Nanobody variants against a glutaredoxin family protein

The starting design is a nanobody with this sequence: EVQLVESGGGLVQPGGSLTLSCAASGFTFSLYVMAWYRQAPGKKRELVAGIDSDGETMYADSVKGRFTISRDNAKNSVYLQMNSLRAEDTAVYYCAASTSDVLNDTDAIDYWGQGTLVTVSS

Its target is a glutaredoxin family protein from a Planctomycetota bacterium: MSIDDAFGQLTPKLQSVSLQVYVSTFCFDCTRLKRLLDAHGIAYETVNISSVAGAAERLERETGKRGVPYVLVNGQHWVRGYHLEQPGRLNPELFVIELASALK

The predicted pose of the binder on its target:
Amino acid sequence: MSIDDAFGQLTPKLQSVSLQVYVSTFCFDCTRLKRLLDAHGIAYETVNISSVAGAAERLERETGKRGVPYVLVNGQHWVRGYHLEQPGRLNPELFVIELASALK
Amino acid sequence: EVQLVESGGGLVQPGGSLTLSCAASGFTFSLYVMAWYRQAPGKKRELVAGIDSDGETMYADSVKGRFTISRDNAKNSVYLQMNSLRAEDTAVYYCAASTSDVLNDTDAIDYWGQGTLVTVSS
Repeated sequence: MSIDDAFGQLTPKLQSVSLQVYVSTFCFDCTRLKRLLDAHGIAYETVNISSVAGAAERLERETGKRGVPYVLVNGQHWVRGYHLEQPGRLNPELFVIELASALK
Repeated sequence: EVQLVESGGGLVQPGGSLTLSCAASGFTFSLYVMAWYRQAPGKKRELVAGIDSDGETMYADSVKGRFTISRDNAKNSVYLQMNSLRAEDTAVYYCAASTSDVLNDTDAIDYWGQGTLVTVSS
């Protein structure tokens, strides 16, 4: 099953969804996640925890750590944007599964 | 014991080139993000370049196109090729290692070298 097909199934559900990608400056995992989202035409806004007041604190409070990237769905549900246990620190299929769960 | 030992610093004329080396020991080098930072007198320590465990690179805007970071996991070494050097590149250059991908937070760096001085002066 291709990652393109998995994202294609998700796209209709994303039309009315706010996605905020919490990132930091000089973040390799953040670059990888943004490349994945951009490659599939997924719209999002970026929240840089190094420059946006309160963002790092919110991330730590709500996820337990200052790890980036994270995707905040509709201002309410966090989806991790990196996978420490995976080659390349990002499994696109796992990300899509977890993002889809946050939309339900 | 973890060690990061920089070498290759020195005095160079504007427009010149230098290669910095950092030899690492005491940790599993291939799993770490490696980076070069620099600190000029009276300024904050700043990222120059980083290279992750997969070989992907990042550069500060001020050095893009002039500096190249590379790593050799077989030799536990990271390098910084510095070309077209300018007076504003004068600084102490530090090798750094981290399991964190976030390089702009120096508190997240696991290990620092002692630094090597680069002076760019005519």

Residues are numbered sequentially along each chain, not by an antibody scheme. Every structure and effect reported here is computed from a predicted complex rather than measured.

The nanobody sits around target F28, touching it with V33 in CDR1, D52, E56 and M58 in CDR2, and D101 and L103 in CDR3. Binder D52, E56 and D101 also form salt bridges with target arginines. Binder L47, from the framework, rests against target F26, and binder N104 hydrogen-bonds to target S24 and S50.

1. Changing D to Y at position 101 makes for a far better predicted binder. The aspartate forms salt bridges with target R32 and R89 but lies close to the like-charged target D29. Tyrosine packs against target F28 and R89 and makes a backbone hydrogen bond with F28, while binder E56 gains contact with target T31. Less repulsion and more aromatic surface probably outweigh the lost bridges. This candidate becomes the current lead.

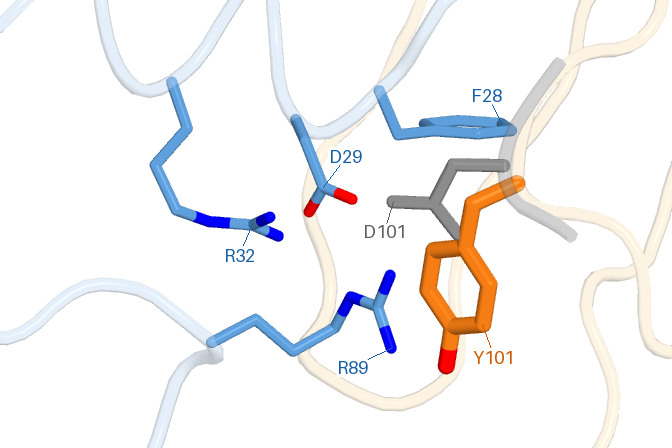
D to Y at position 101 near target F28, D29, R32 and R89, with the old side chain gray, the new one orange and target residues blue. Dashes in these pictures mark polar contacts in a single prediction; the text counts only contacts that most of the models share.

2. The candidate with D to W at position 52 and E to D at position 56 is expected to bind far more weakly than the current lead. The original residues flank target F28 and pair with target R32 and R35. No reliable pose emerges, and the effects of a bulky ring and a shorter acid cannot be separated.

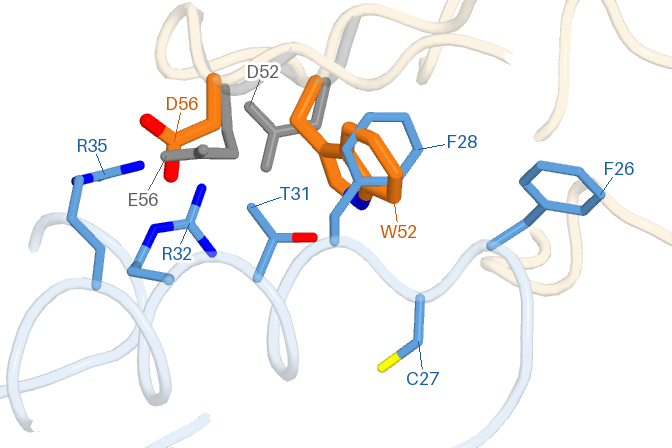
D to W at position 52 and E to D at position 56, overlaid on the earlier pose near target F28, R32 and R35.

3. According to the prediction, the variant with M to Y at position 58 binds far worse than the current lead. Methionine lies across target F26, C27 and F28. A rigid, polar-tipped ring may fit there poorly, though the variant's placement is too uncertain to show this.

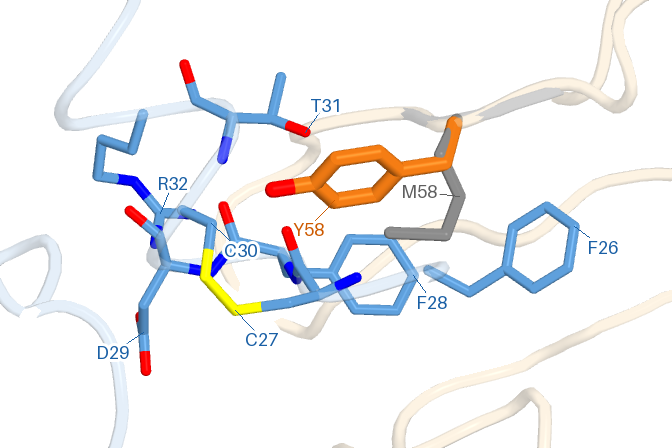
M to Y at position 58, overlaid on the earlier pose near target F26, C27 and F28.

4. With D to S at position 52, the binder is expected to grip the target worse. Serine still touches target F28 but loses the salt bridge to target R32, and binder E56 leaves target T31. So small a side chain probably offers little in return for the charge.

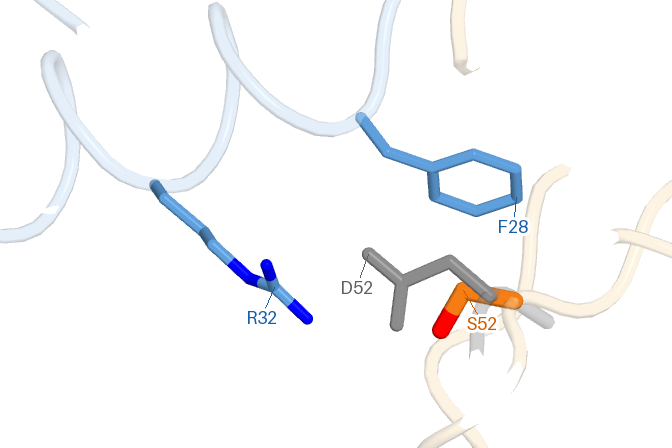
D to S at position 52 beside target F28 and R32.

5. Built into the current lead, T to V at position 57 roughly preserves predicted binding. Either side chain at this CDR2 position only grazes target F28, so the hydroxyl seems to matter little. The change is not carried forward.

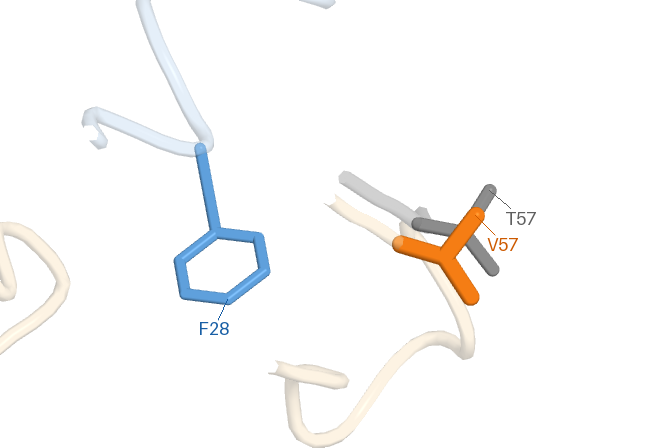
T to V at position 57 beside target F28.

6. Together, V to I at position 33 and V to H at position 102 make for a far worse modelled binder. The valines touch target F28 and C27, respectively. Both replacements are larger and might crowd the site, but the pose is unreliable and neither can be singled out.

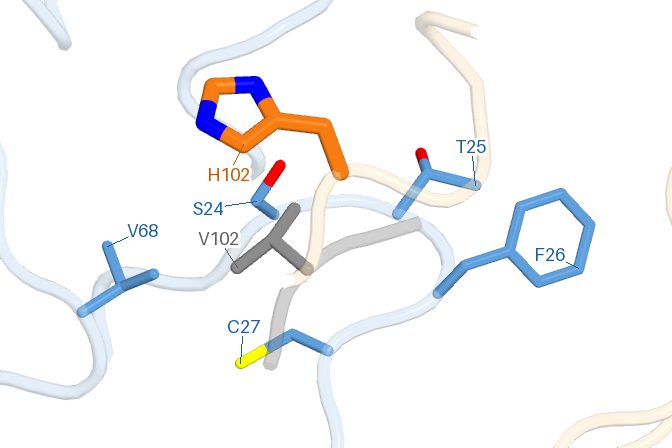
V to H at position 102, overlaid on the earlier pose near target F26, C27 and V68.

7. The candidate with M to F at position 58 is predicted to show weaker binding than the current lead. Phenylalanine keeps the contacts with target F26, C27 and F28, but binder N104 loses its hydrogen bond to target S24. Taken with the tyrosine result, this suggests that flexible methionine follows the surface better than a ring.

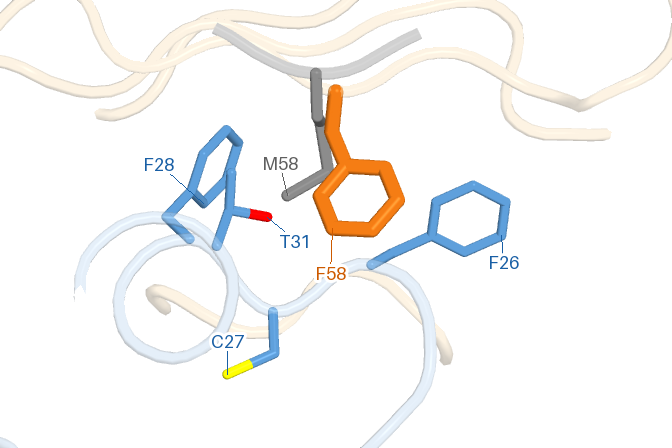
M to F at position 58 beside target F26, C27 and F28.

8. According to the prediction, the variant with L to M at position 103 binds worse than the current lead. Both residues pack against target F28 and share a backbone hydrogen bond with target F26, so their own contacts do not explain the drop. Binder N104 again loses its bond to target S24, which may contribute.

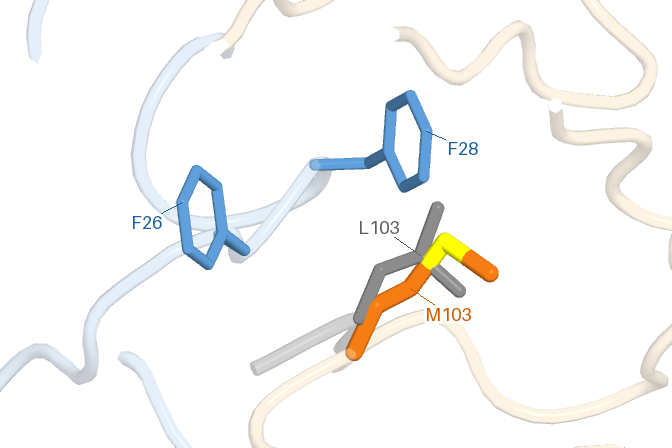
L to M at position 103 beside target F26 and F28.

9. With D to L at position 52 and N to S at position 104, the binder is predicted to grip better. Leucine stays against target F28 and gives up the salt bridge to target R32, which binder E56 now supplies. Serine keeps the hydrogen bond to target S24, adds one to the backbone of target T25, and packs against target T25 and F26. Binder V33 eases away from target F28, and binder E56 from target T31. Either change could be responsible, and both pass into the current lead.

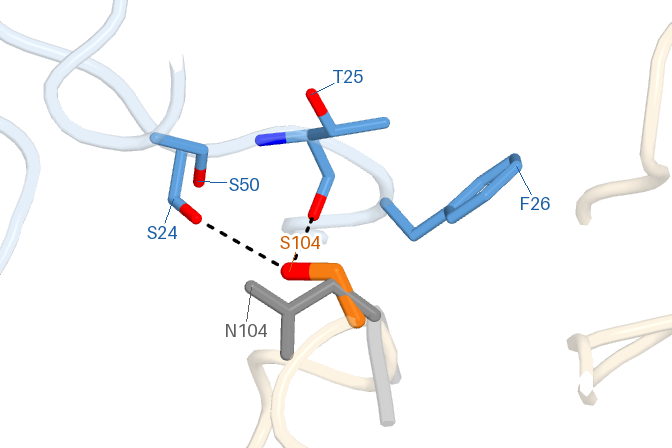
N to S at position 104 beside target S24, T25 and F26.

10. Introduced into the current lead, V to N at position 33 and E to R at position 56 greatly loosen computed binding. Binder V33 only brushes target F28, whereas binder E56 pairs with target R32 and R35. Charge repulsion is plausible, but there is no dependable pose and this candidate cannot separate the changes.

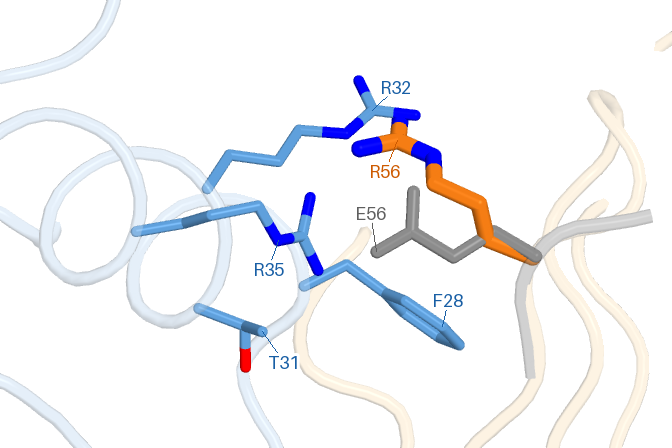
E to R at position 56, overlaid on the earlier pose near target F28, R32 and R35.

11. Against the target, S to D at position 104 makes for a better predicted binder. Aspartate retains serine's contacts, adds packing against target S24, and gains a hydrogen bond to the backbone of target F26. A short carboxylate readily accepts bonds from hydroxyls and backbone amides, which likely suits this loop. This candidate becomes the current lead.

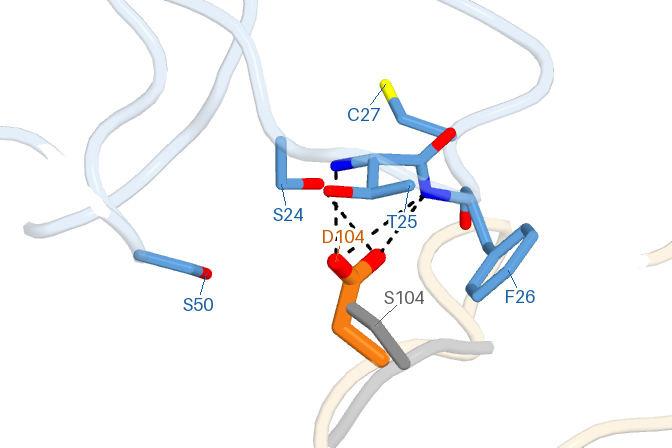
S to D at position 104 beside target S24, T25 and F26.

12. The candidate with E to R at position 56 alone is predicted to bind far more weakly than the current lead. Glutamate packs against target F28 and pairs with target R32. The variant has no trustworthy placement, probably because a positive charge now faces the target's arginines.

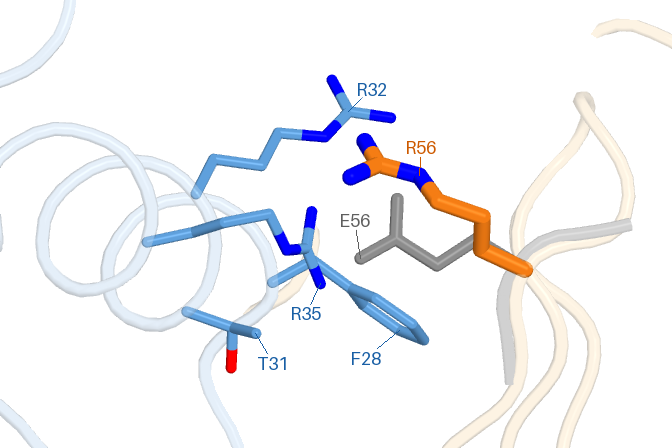
E to R at position 56, overlaid on the earlier pose near target T31, R32 and R35.

13. In the prediction, the variant with E to S at position 56 binds far worse than the current lead. Serine scarcely reaches target F28 and cannot form the salt bridge with target R32. Binder D54 loses its bridge to that arginine too. The combined loss of packing and charge pairing likely explains the size of the drop.

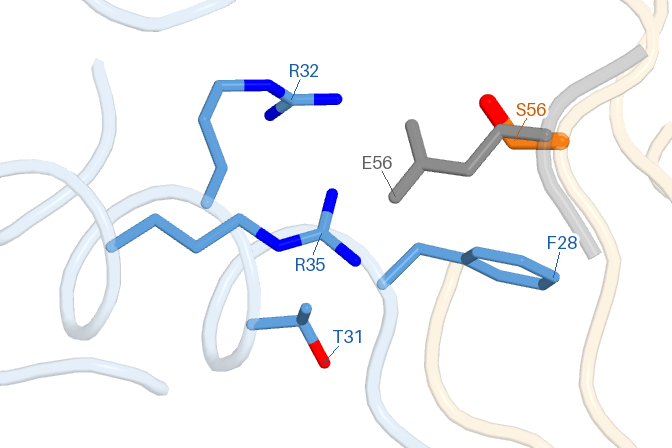
E to S at position 56 beside target F28 and R32.

14. With D to E at position 104, the modelled grip is worse. Glutamate keeps the hydrogen bond to the backbone of target T25 and reaches target S50, but loses those to target S24 and F26. The charge is unchanged, so the extra length is the probable cause.

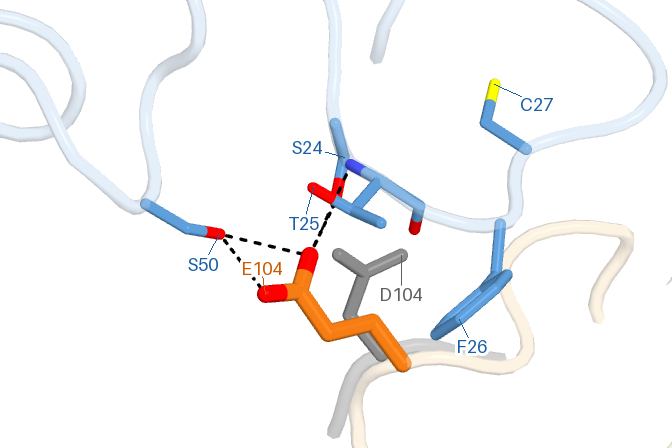
D to E at position 104 beside target S24, T25, F26 and S50.

15. Placed in the current lead, Y to N at position 101 sharply weakens predicted binding. Asparagine hydrogen-bonds to target D29 and the backbone of target V68, but gives up tyrosine's packing against target F28 and R89 and its backbone bond to F28. Binder V102 also leaves target C27. The new polar contacts apparently cannot replace the ring.

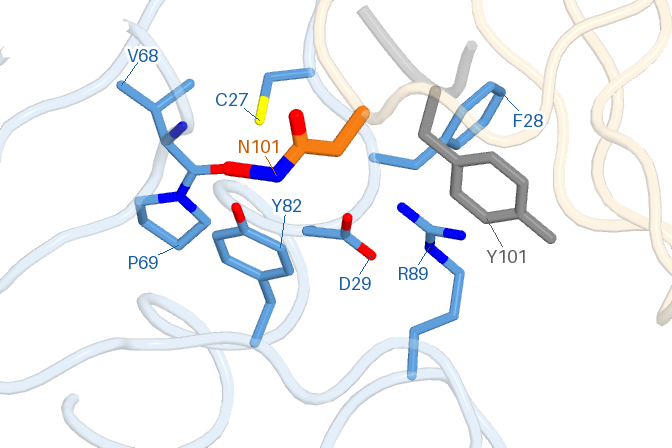
Y to N at position 101 beside target F28, D29, V68 and R89.

16. Combining I to D at position 51 with Y to E at position 101 makes for a worse computed binder. Position 51, in CDR2, loses its marginal contact with target F28. Glutamate hydrogen-bonds to the backbone of target F28 and D29 but puts negative charge beside D29 again. The pose shifts, bringing new hydrogen bonds to target R32, K65 and R89, while binder E56 loses its salt bridge and binder L47 and M58 lose packing. Neither change can be blamed alone.

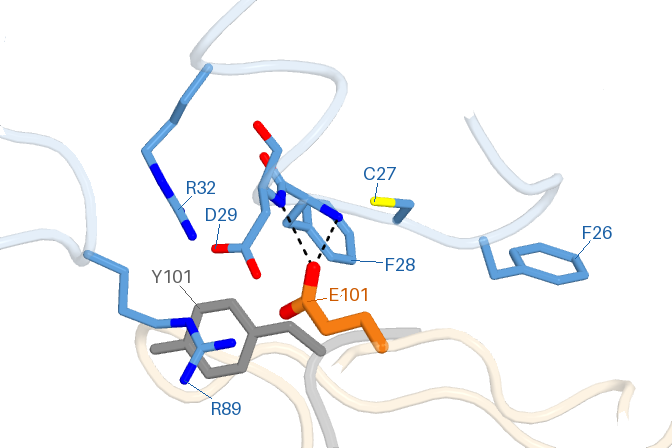
Y to E at position 101 beside target C27, F28 and D29.

17. The candidate with E to L at position 56 is expected to bind more weakly than the current lead. Leucine loses the salt bridge but packs against target F28 and R32. That packing may be why it costs less than serine.

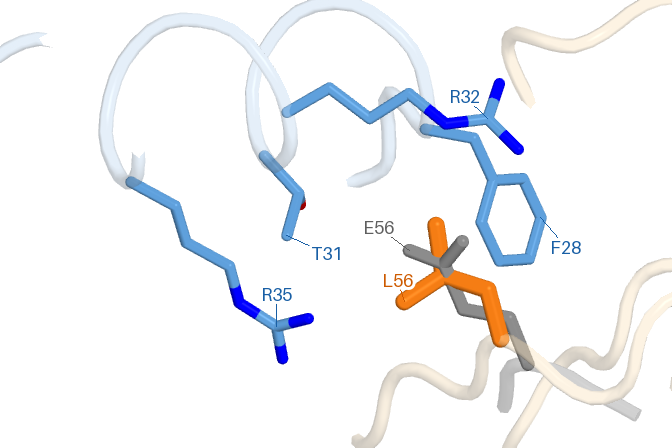
E to L at position 56 beside target F28 and R32.

18. According to the prediction, the variant with D to A at position 104 binds worse than the current lead. Alanine still touches target T25 and F26 but makes none of aspartate's hydrogen bonds to the loop, which suggests that those bonds matter.

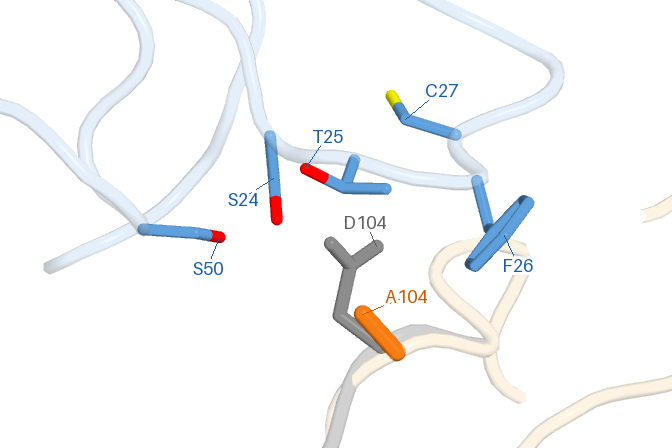
D to A at position 104 beside target S24, T25 and F26.

The best design overall is candidate 11, which carries L52, Y101 and D104 and is predicted to bind far better than the start: EVQLVESGGGLVQPGGSLTLSCAASGFTFSLYVMAWYRQAPGKKRELVAGILSDGETMYADSVKGRFTISRDNAKNSVYLQMNSLRAEDTAVYYCAASTSYVLDDTDAIDYWGQGTLVTVSS

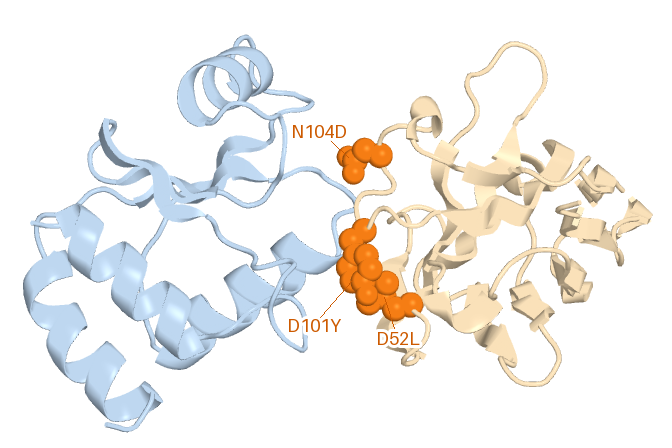
The final complex, with the target pale blue, the binder pale orange and side chains that differ from the start as orange spheres.

The predictions favor a binder that covers target F26, C27 and F28 with nonpolar surface and makes polar contacts on either side. On the binder, that means aromatic Y101, flexible M58 and leucine at 103, supported by L47 and V102. Binder L52 fits this pattern, although its effect is never isolated. On one side, glutamate at binder position 56 joins binder D54 in pairing with target R32. On the other, a short aspartate at binder position 104 hydrogen-bonds to the target loop from S24 to F26.

The predictions disfavor binders with rings at 58, serine at 52, methionine at 103, or a longer acid or alanine at 104. They weigh especially against arginine or serine at 56, and against aspartate or asparagine in place of the tyrosine at 101.